The target was an archaeal OsmC family peroxiredoxin, or possibly one domain of it: MEGKVEWTGATTLSGINSDGGRISLDWENGPSPMQVVLQCAGACSLIDLIEGVKGREVRSAYVELTSERAEDFPKVFTKIHMSYHLDTDAPLALLTRLAEKSHEKYCSVGNMIRSTAAITWSIHT

The starting design was a minibinder of 83 residues: LVHPADIGLPPEEQERRRFWRRAERQTDREDRQIRRLARQLAELGLSERAVIREAYDNKDGLEAIRELRRLVRRLRRERRAAQ

Modelled complex:
């Protein structure tokens, strides 16, 4: 996996991946690097829910993210809560199984962060 | 054996898809049991649809089934006692 992050003037950055995907950052006006990490943690596990319920009707899905950071440098995440909201016919038991396994194993982003942050979640249908 | 839909995927991706299939199969087994118990409860005067909806709000499908079994037994006892 390879990529490039380029300063594009003022407080802005452009990230380009080897497959041509891009992301924009702005360390003053947002999204900051830490904001993008938070979004990536939520996205990683939400993908596992969406992929795992593909045999069911899903009309909408999103995750709300709240977090806490250390008071002093390095101001790493210390807590992240993920509130999943799905409008779906899937039973809560299936969503619970998928979320548990995602956080235990399949969410690589979340598992990187867990060394310094407590990650919790809740599921709302 | 590698599931036909998974041929060519990396081994770790094959494992994730196997988990998803296992989770779906377990859910299907629970759905069948919940629906069977809901029909029994409908014979005892409850709304079949409401029973299923309530069971689907449980984060633990096996606990949902245990609760329904207890309810069937309780209502059958109450019906016998009222004869």
């Amino acid at each position: 996996m390879e990529g490039k992050v380029e300063w594009t003037g003022a407080t802005t950055l452009s990230g380009i991946n080897s497959d041509g995907g891009r992301i924009s950052l702005d360390w003053e006006n947002g999204p900051s690097p830490m904001q993008v990490v938070l979004q990536c943690a939520g996205a990683c596990s939400l993908i596992d829910l969406i992929e795992g319920v593909k045999g069911r009707e899903v009309r909408s899905a999103y995750v709300e993210l709240t977090s806490e950071r250390a008071e002093d440098f390095p101001k790493v995440f210390t807590k992240i809560h993920m509130s999943y909201h799905l409008d779906t016919d899937a039973p809560l038991a299936l969503l619970t199984r998928l979320a548990e396994k995602s956080h235990e194993k399949y969410c690589s982003v979340g598992n990187m962060i867990r060394s310094t942050a407590a990650i919790t979640w809740s599921i709302h249908t | 054996l590698v599931h036909p839909a998974d041929i060519g995927l990396p081994p770790e991706e094959q494992e994730r898809r196997r988990f998803w299939r296992r989770a779906e199969r377990q859910t299907d087994r629970e759905d069948r049991q919940i629906r069977r118990l809901a029909r029994q409860l409908a014979e005892l005067g409850l709304s079949e649809r409401a029973v299923i909806r309530e069971a689907y709000d449980n984060k633990d499908g096996l606990e949902a089934i245990r609760e329904l079994r207890r309810l069937v037994r309780r209502l059958r006892r109450e019906r016998r006692a009222a004869q």

The site was mostly helical and drew on two stretches of the target, Cys44 to Arg56 and Asp89 to Tyr106. It mixed charged side chains with nonpolar ones such as Pro91, Leu94 and Leu98. The binder laid its first helix across both stretches, while its second helix and the following loop met the target around Leu92. All structures and binding effects here were inferred by computation, and none was measured.

## Design 1: positions 23 and 60

The first design paired p.Ala23Gly with p.Asp60Ile. Binder Ala23 had grazed target Leu94 and Arg97, and Asp60, in the loop, had brushed target Ala93. Predicted affinity was far lower, so the start remained the working design. No reliable binding pose emerged. Glycine may have loosened the helix, but the two replacements could not be separated.

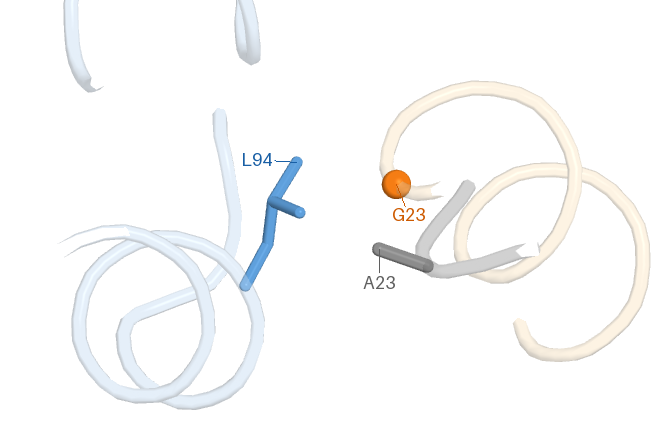
The p.Ala23Gly replacement beside target Leu94, with the old side chain gray, the new residue orange and the target blue. Each close-up shows one of several predicted models, with close polar atoms joined by dashes; the discussion ignores those that don't recur across predictions.

## Design 2: phenylalanine at 23

With p.Ala23Phe, a ring replaced the methyl group near target Leu94 and Arg97. The binder became a much weaker one in the prediction, and the replacement was dropped. It could not be placed confidently on the target, perhaps because the ring had no room.

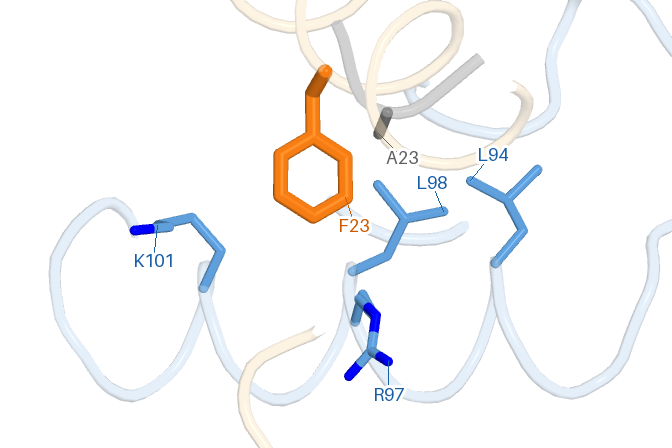
The p.Ala23Phe replacement with target Leu94, Arg97, Leu98 and Lys101.

## Design 3: asparagine at 24

Binder Glu24 formed a salt bridge with target Arg56. When p.Glu24Asn was introduced, predicted binding improved, and this became the working design. Asn24 hydrogen-bonded to the backbone of target Gly52 and rested against Leu94. An amide can donate a hydrogen bond where a carboxylate cannot, which may explain the gain.

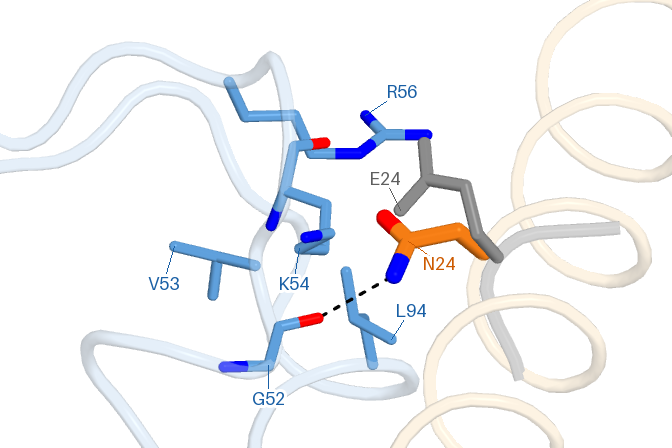
The p.Glu24Asn replacement with target Gly52, Val53, Lys54, Arg56 and Leu94.

## Design 4: tyrosine at 19

Binder Phe19 lay against target Lys101 and Tyr106, and p.Phe19Tyr gave it a hydroxyl. The replacement was roughly neutral for computed affinity and was not kept. Tyr19 held both contacts and hydrogen-bonded to the backbone of target Arg97. That bond may only have repaid the cost of taking the hydroxyl out of water.

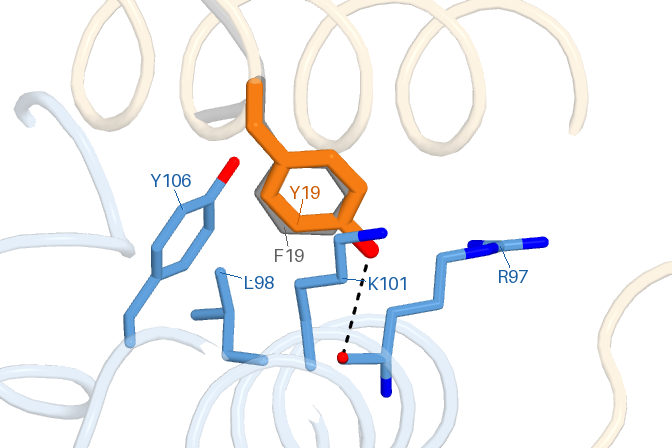
The p.Phe19Tyr replacement with target Arg97, Leu98, Lys101 and Tyr106.

## Design 5: serine at 24

Next, p.Asn24Ser shortened the side chain that reached target Gly52 and Leu94. Engagement was expected to suffer, so Asn24 stayed. Serine hydrogen-bonded to target Arg56 but gave up both earlier contacts, probably for lack of reach.

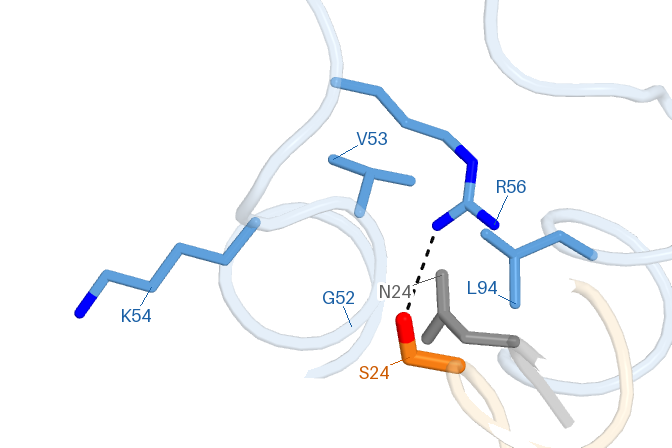
The p.Asn24Ser replacement with target Gly52, Val53, Lys54, Arg56 and Leu94.

## Design 6: glutamate at 31

Binder Asp31 made a salt bridge with target Arg56. In the p.Asp31Glu variant, modelled recognition of the target was better, making it the working design. Glu31 kept the bridge and also leaned on target Pro91, while binder Asn24 picked up contact with target Lys54. The extra methylene seemingly added packing without sacrificing the charge pair.

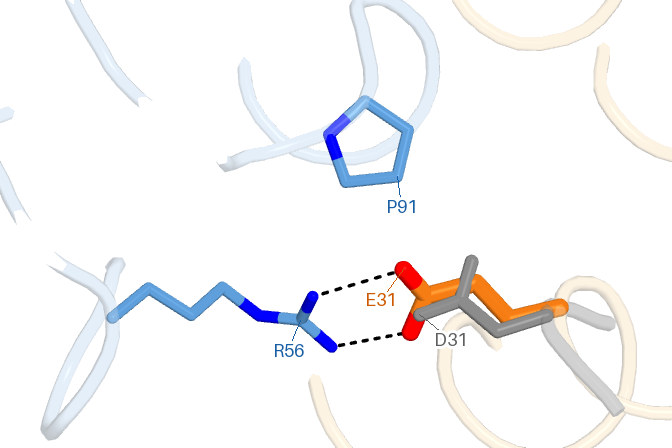
The p.Asp31Glu replacement with target Arg56 and Pro91.

## Design 7: tyrosine at 23

The p.Ala23Tyr replacement altered a residue in light contact with target Leu94, Arg97 and Leu98. Predicted affinity was far below that of the working design, and alanine stayed. There was no dependable pose to inspect, but crowding was plausible, as with phenylalanine.

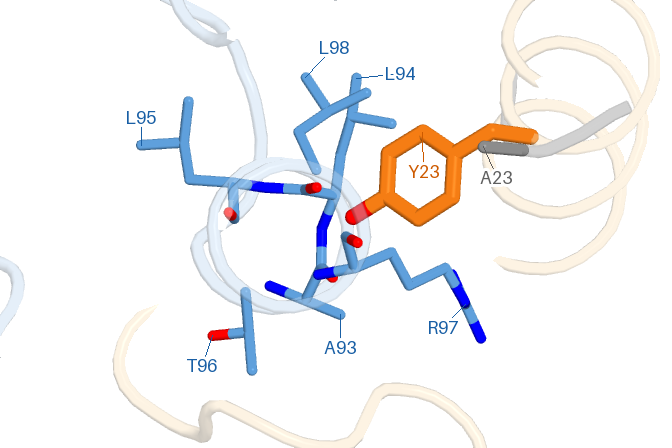
The p.Ala23Tyr variant laid onto the earlier design's pose, with target residues Ala93 through Leu98.

## Design 8: positions 20 and 60

This design combined p.Trp20Ala and p.Asp60His. Binder Trp20 had covered target Glu51 and Gly52, while Asp60 only skimmed target Ala93. With both introduced, the binder was predicted to be much weaker, and neither was kept.

Ala20 scarcely reached target Gly52 and Leu98, and His60 had no lasting contact. Among other shifts, binder Glu31 lost its bridge to target Arg56. Losing the broad indole surface was a likely cause, though neither replacement was tested alone.

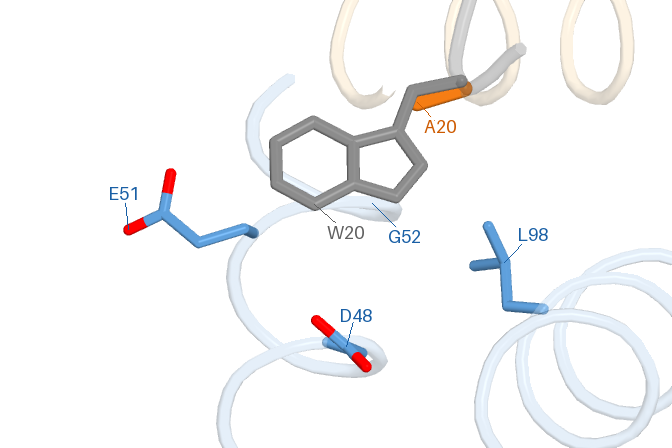
The p.Trp20Ala replacement with target Asp48, Glu51, Gly52 and Leu98.

## Design 9: isoleucine at 23

With p.Ala23Ile, a branched side chain went where alanine had grazed target Leu94, Arg97 and Leu98. Computed binding weakened, though less than with the rings, and the working design stood. Ile23 pressed against all three residues, but binder Trp20 traded contact with target Glu51 for Leu98 and Lys101. The added bulk may have nudged the helix out of its preferred seat.

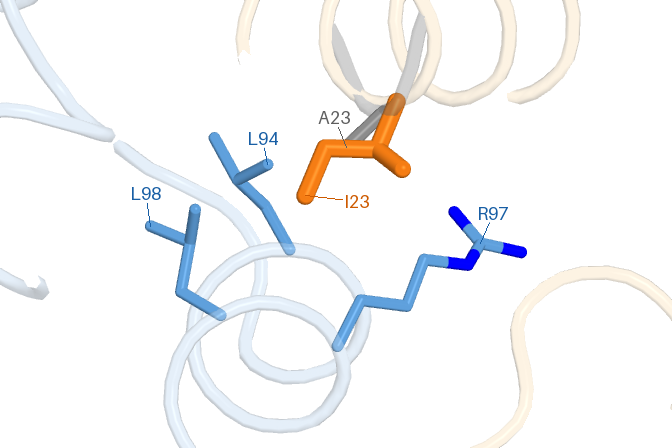
The p.Ala23Ile replacement with target Leu94, Arg97 and Leu98.

## Design 10: threonine at 19

In the working design, Phe19 sat against target Leu98, Lys101 and Tyr106. The p.Phe19Thr replacement sharply reduced predicted affinity and was discarded. Thr19 still touched Lys101 and Tyr106, even hydrogen-bonding to the latter, but no longer met Leu98. A polar bond was apparently poor compensation for the ring's nonpolar surface.

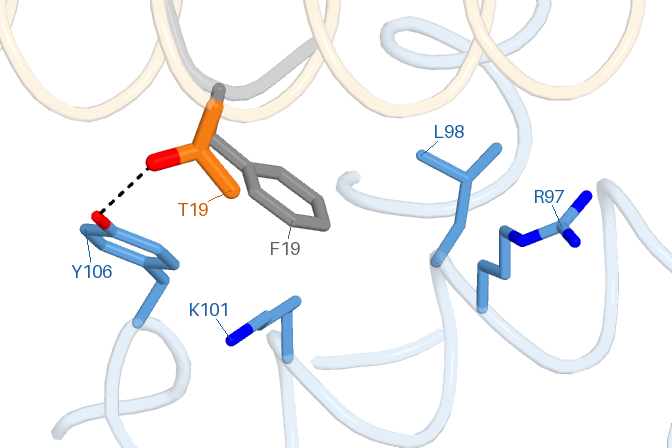
The p.Phe19Thr replacement with target Arg97, Leu98, Lys101 and Tyr106.

## Design 11: alanine at 15

Binder Glu15 formed a salt bridge with target Lys105, and p.Glu15Ala removed its charge. Engagement was expected to be largely preserved, and the working design kept Glu15. Ala15 only brushed target Tyr106. The bridge was probably worth little, as is common when water competes for both charges.

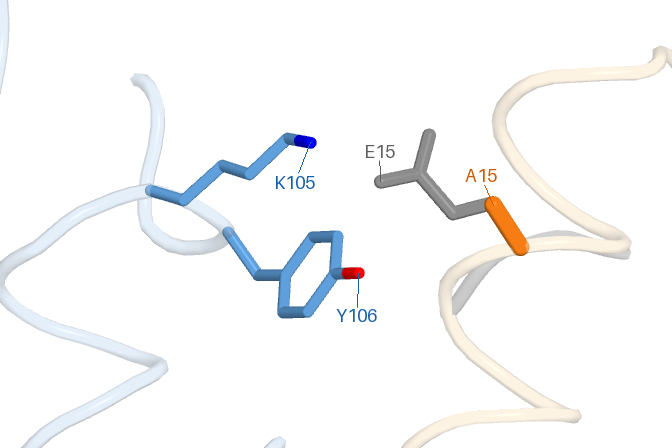
The p.Glu15Ala replacement with target Lys105 and Tyr106.

## Design 12: arginine at 15

The p.Glu15Arg replacement reversed the charge paired with target Lys105. Modelled recognition was essentially intact, and Glu15 again stayed. Arg15 made only glancing contact with target Tyr106, suggesting that a flexible side chain here could avoid the like charge.

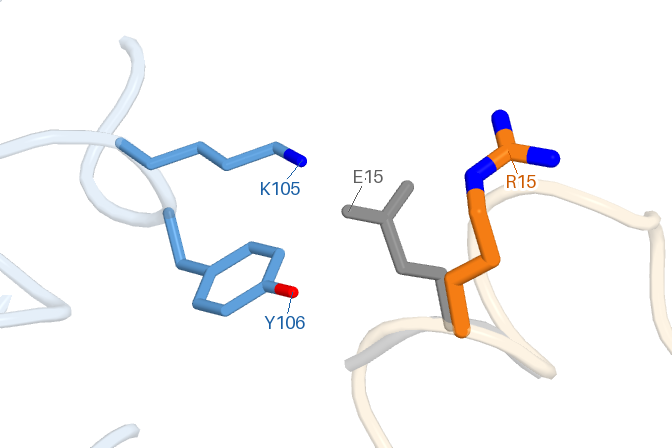
The p.Glu15Arg replacement with target Lys105 and Tyr106.

## Design 13: leucines at 17 and 19

Here p.Arg17Leu came with p.Phe19Leu. Binder Arg17 had no consistent partner, whereas Phe19 met target Leu98, Lys101 and Tyr106. Predicted affinity was far lower, and the pair was dropped. Leu17 also stayed off the target, and Leu19 retained only Tyr106. The lost packing pointed toward position 19, although an effect from position 17 could not be excluded.

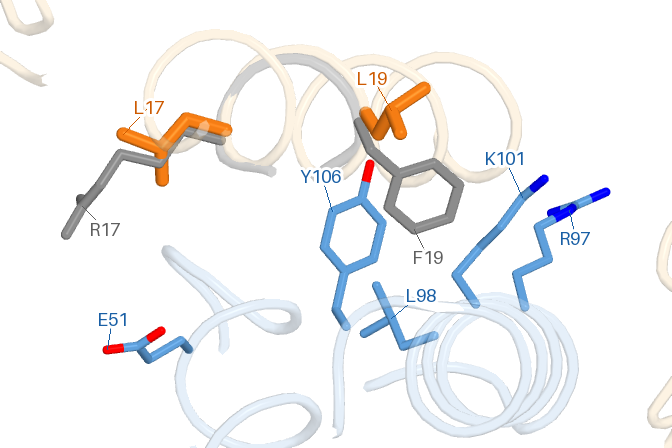
The p.Phe19Leu and p.Arg17Leu replacements with target Glu51, Arg97, Leu98, Lys101 and Tyr106.

## Design 14: arginine at 31

Binder Glu31 paired with target Arg56 and rested on Pro91. Once p.Glu31Arg was introduced, the computed binder became much weaker, so glutamate stayed. Arg31 still touched Pro91 but brought positive charge close to Arg56, and binder Tyr56 lost its own contact with Pro91. Repulsion was the likely reason this reversal cost so much more than the one at position 15.

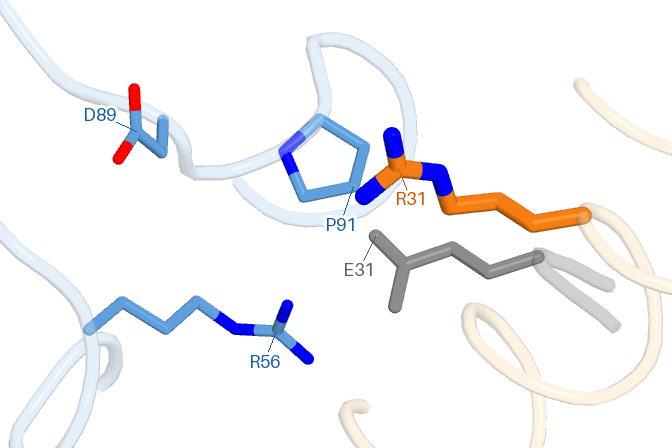
The p.Glu31Arg replacement with target Arg56, Asp89 and Pro91.

## Design 15: asparagine at 19

With p.Phe19Asn, a small amide replaced the ring lying against target Leu98, Lys101 and Tyr106. Predicted binding was greatly weakened, and Phe19 was retained. No trustworthy pose was available to explain why, but the result fitted a need for a large aromatic surface here.

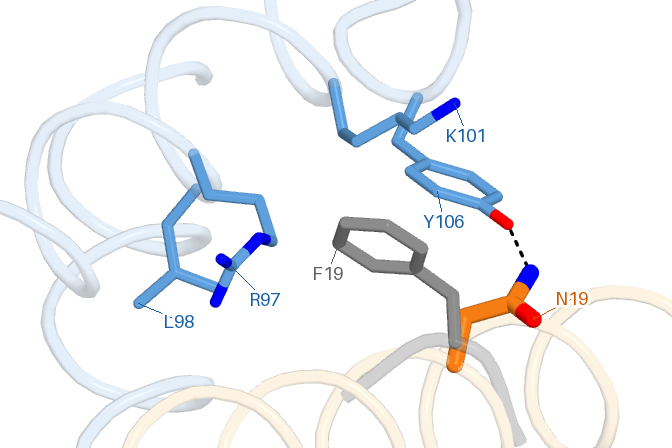
The p.Phe19Asn replacement with target Arg97, Leu98, Lys101 and Tyr106.

## Design 16: positions 23 and 59

This design joined p.Ala23Ile to p.Lys59Gln. Binder Ala23 had lightly touched target Leu94, Arg97 and Leu98, and loop residue Lys59 lay on target Leu92 and Thr96. The pair reduced computed affinity and was set aside. Gln59 kept lysine's contacts, while Ile23 pressed on Arg97 and Leu98. Isoleucine alone had produced a comparable setback, making it the likelier cause.

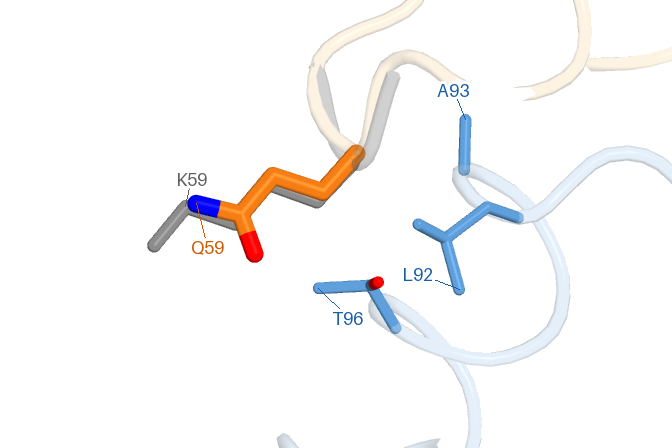
The p.Lys59Gln replacement with target Leu92, Ala93 and Thr96.

## Design 17: positions 28 and 59

Here p.Asp28Ala accompanied p.Lys59Pro. Binder Asp28 had formed a salt bridge with target Arg56, and Lys59 rested on target Leu92 and Thr96. With both taken on, engagement was predicted to be enhanced, and this became the working design.

Ala28 hardly reached Arg56, and Pro59 kept the loop's contacts. Binder Glu15 gained a hydrogen bond to target Tyr106, and binder Arg16 one to the backbone of target Cys44, while Asn24 lost some packing. Alanine favors helices and proline restricts loops, so either might have steadied the binder, but neither was tested alone.

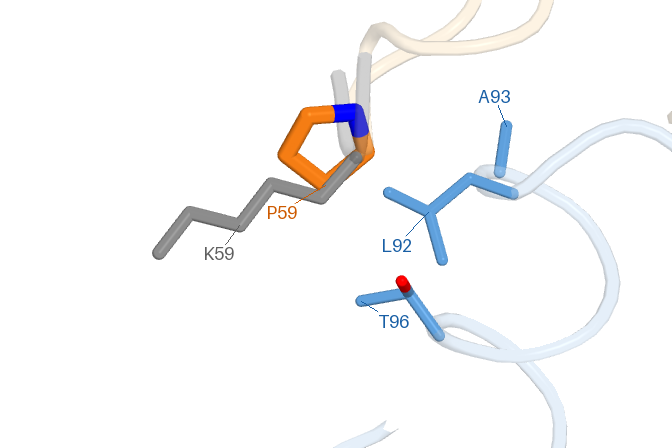
The p.Lys59Pro replacement with target Leu92, Ala93 and Thr96.

## What the target wanted

The best design overall carried p.Glu24Asn, p.Asp28Ala, p.Asp31Glu and p.Lys59Pro. It was predicted to bind far better than the start, with a confidently modelled interface.

Its sequence was: LVHPADIGLPPEEQERRRFWRRANRQTAREERQIRRLARQLAELGLSERAVIREAYDNPDGLEAIRELRRLVRRLRRERRAAQ

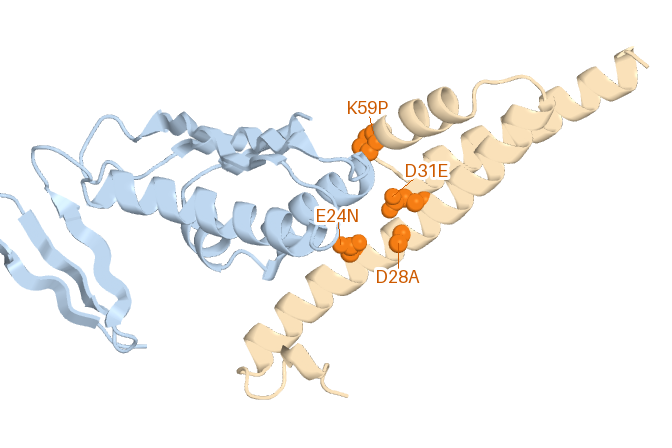
The whole final complex, with the target pale blue, the binder pale orange and the side chains that differ from the start as orange spheres.

The predictions favored an aromatic ring at binder position 19, against target Leu98, Lys101 and Tyr106, with phenylalanine and tyrosine about equal. They also supported tryptophan at 20, over the target's Ile47 to Gly52 stretch, though that evidence came from a paired replacement. Position 23 did best as a small alanine, 24 as an asparagine bonding to the target backbone, and 31 as a glutamate reaching both target Arg56 and Pro91. Alanine at 28 and proline at 59 were favored together, while position 15 tolerated negative, neutral and positive side chains. Binder Arg16, Gln26, Thr27, Glu30 and Tyr56 also made contacts, but were never varied.

The predictions argued against extra bulk at binder position 23, small polar residues at 19, shortening Asn24 to serine, and a positive charge at 31 facing target Arg56.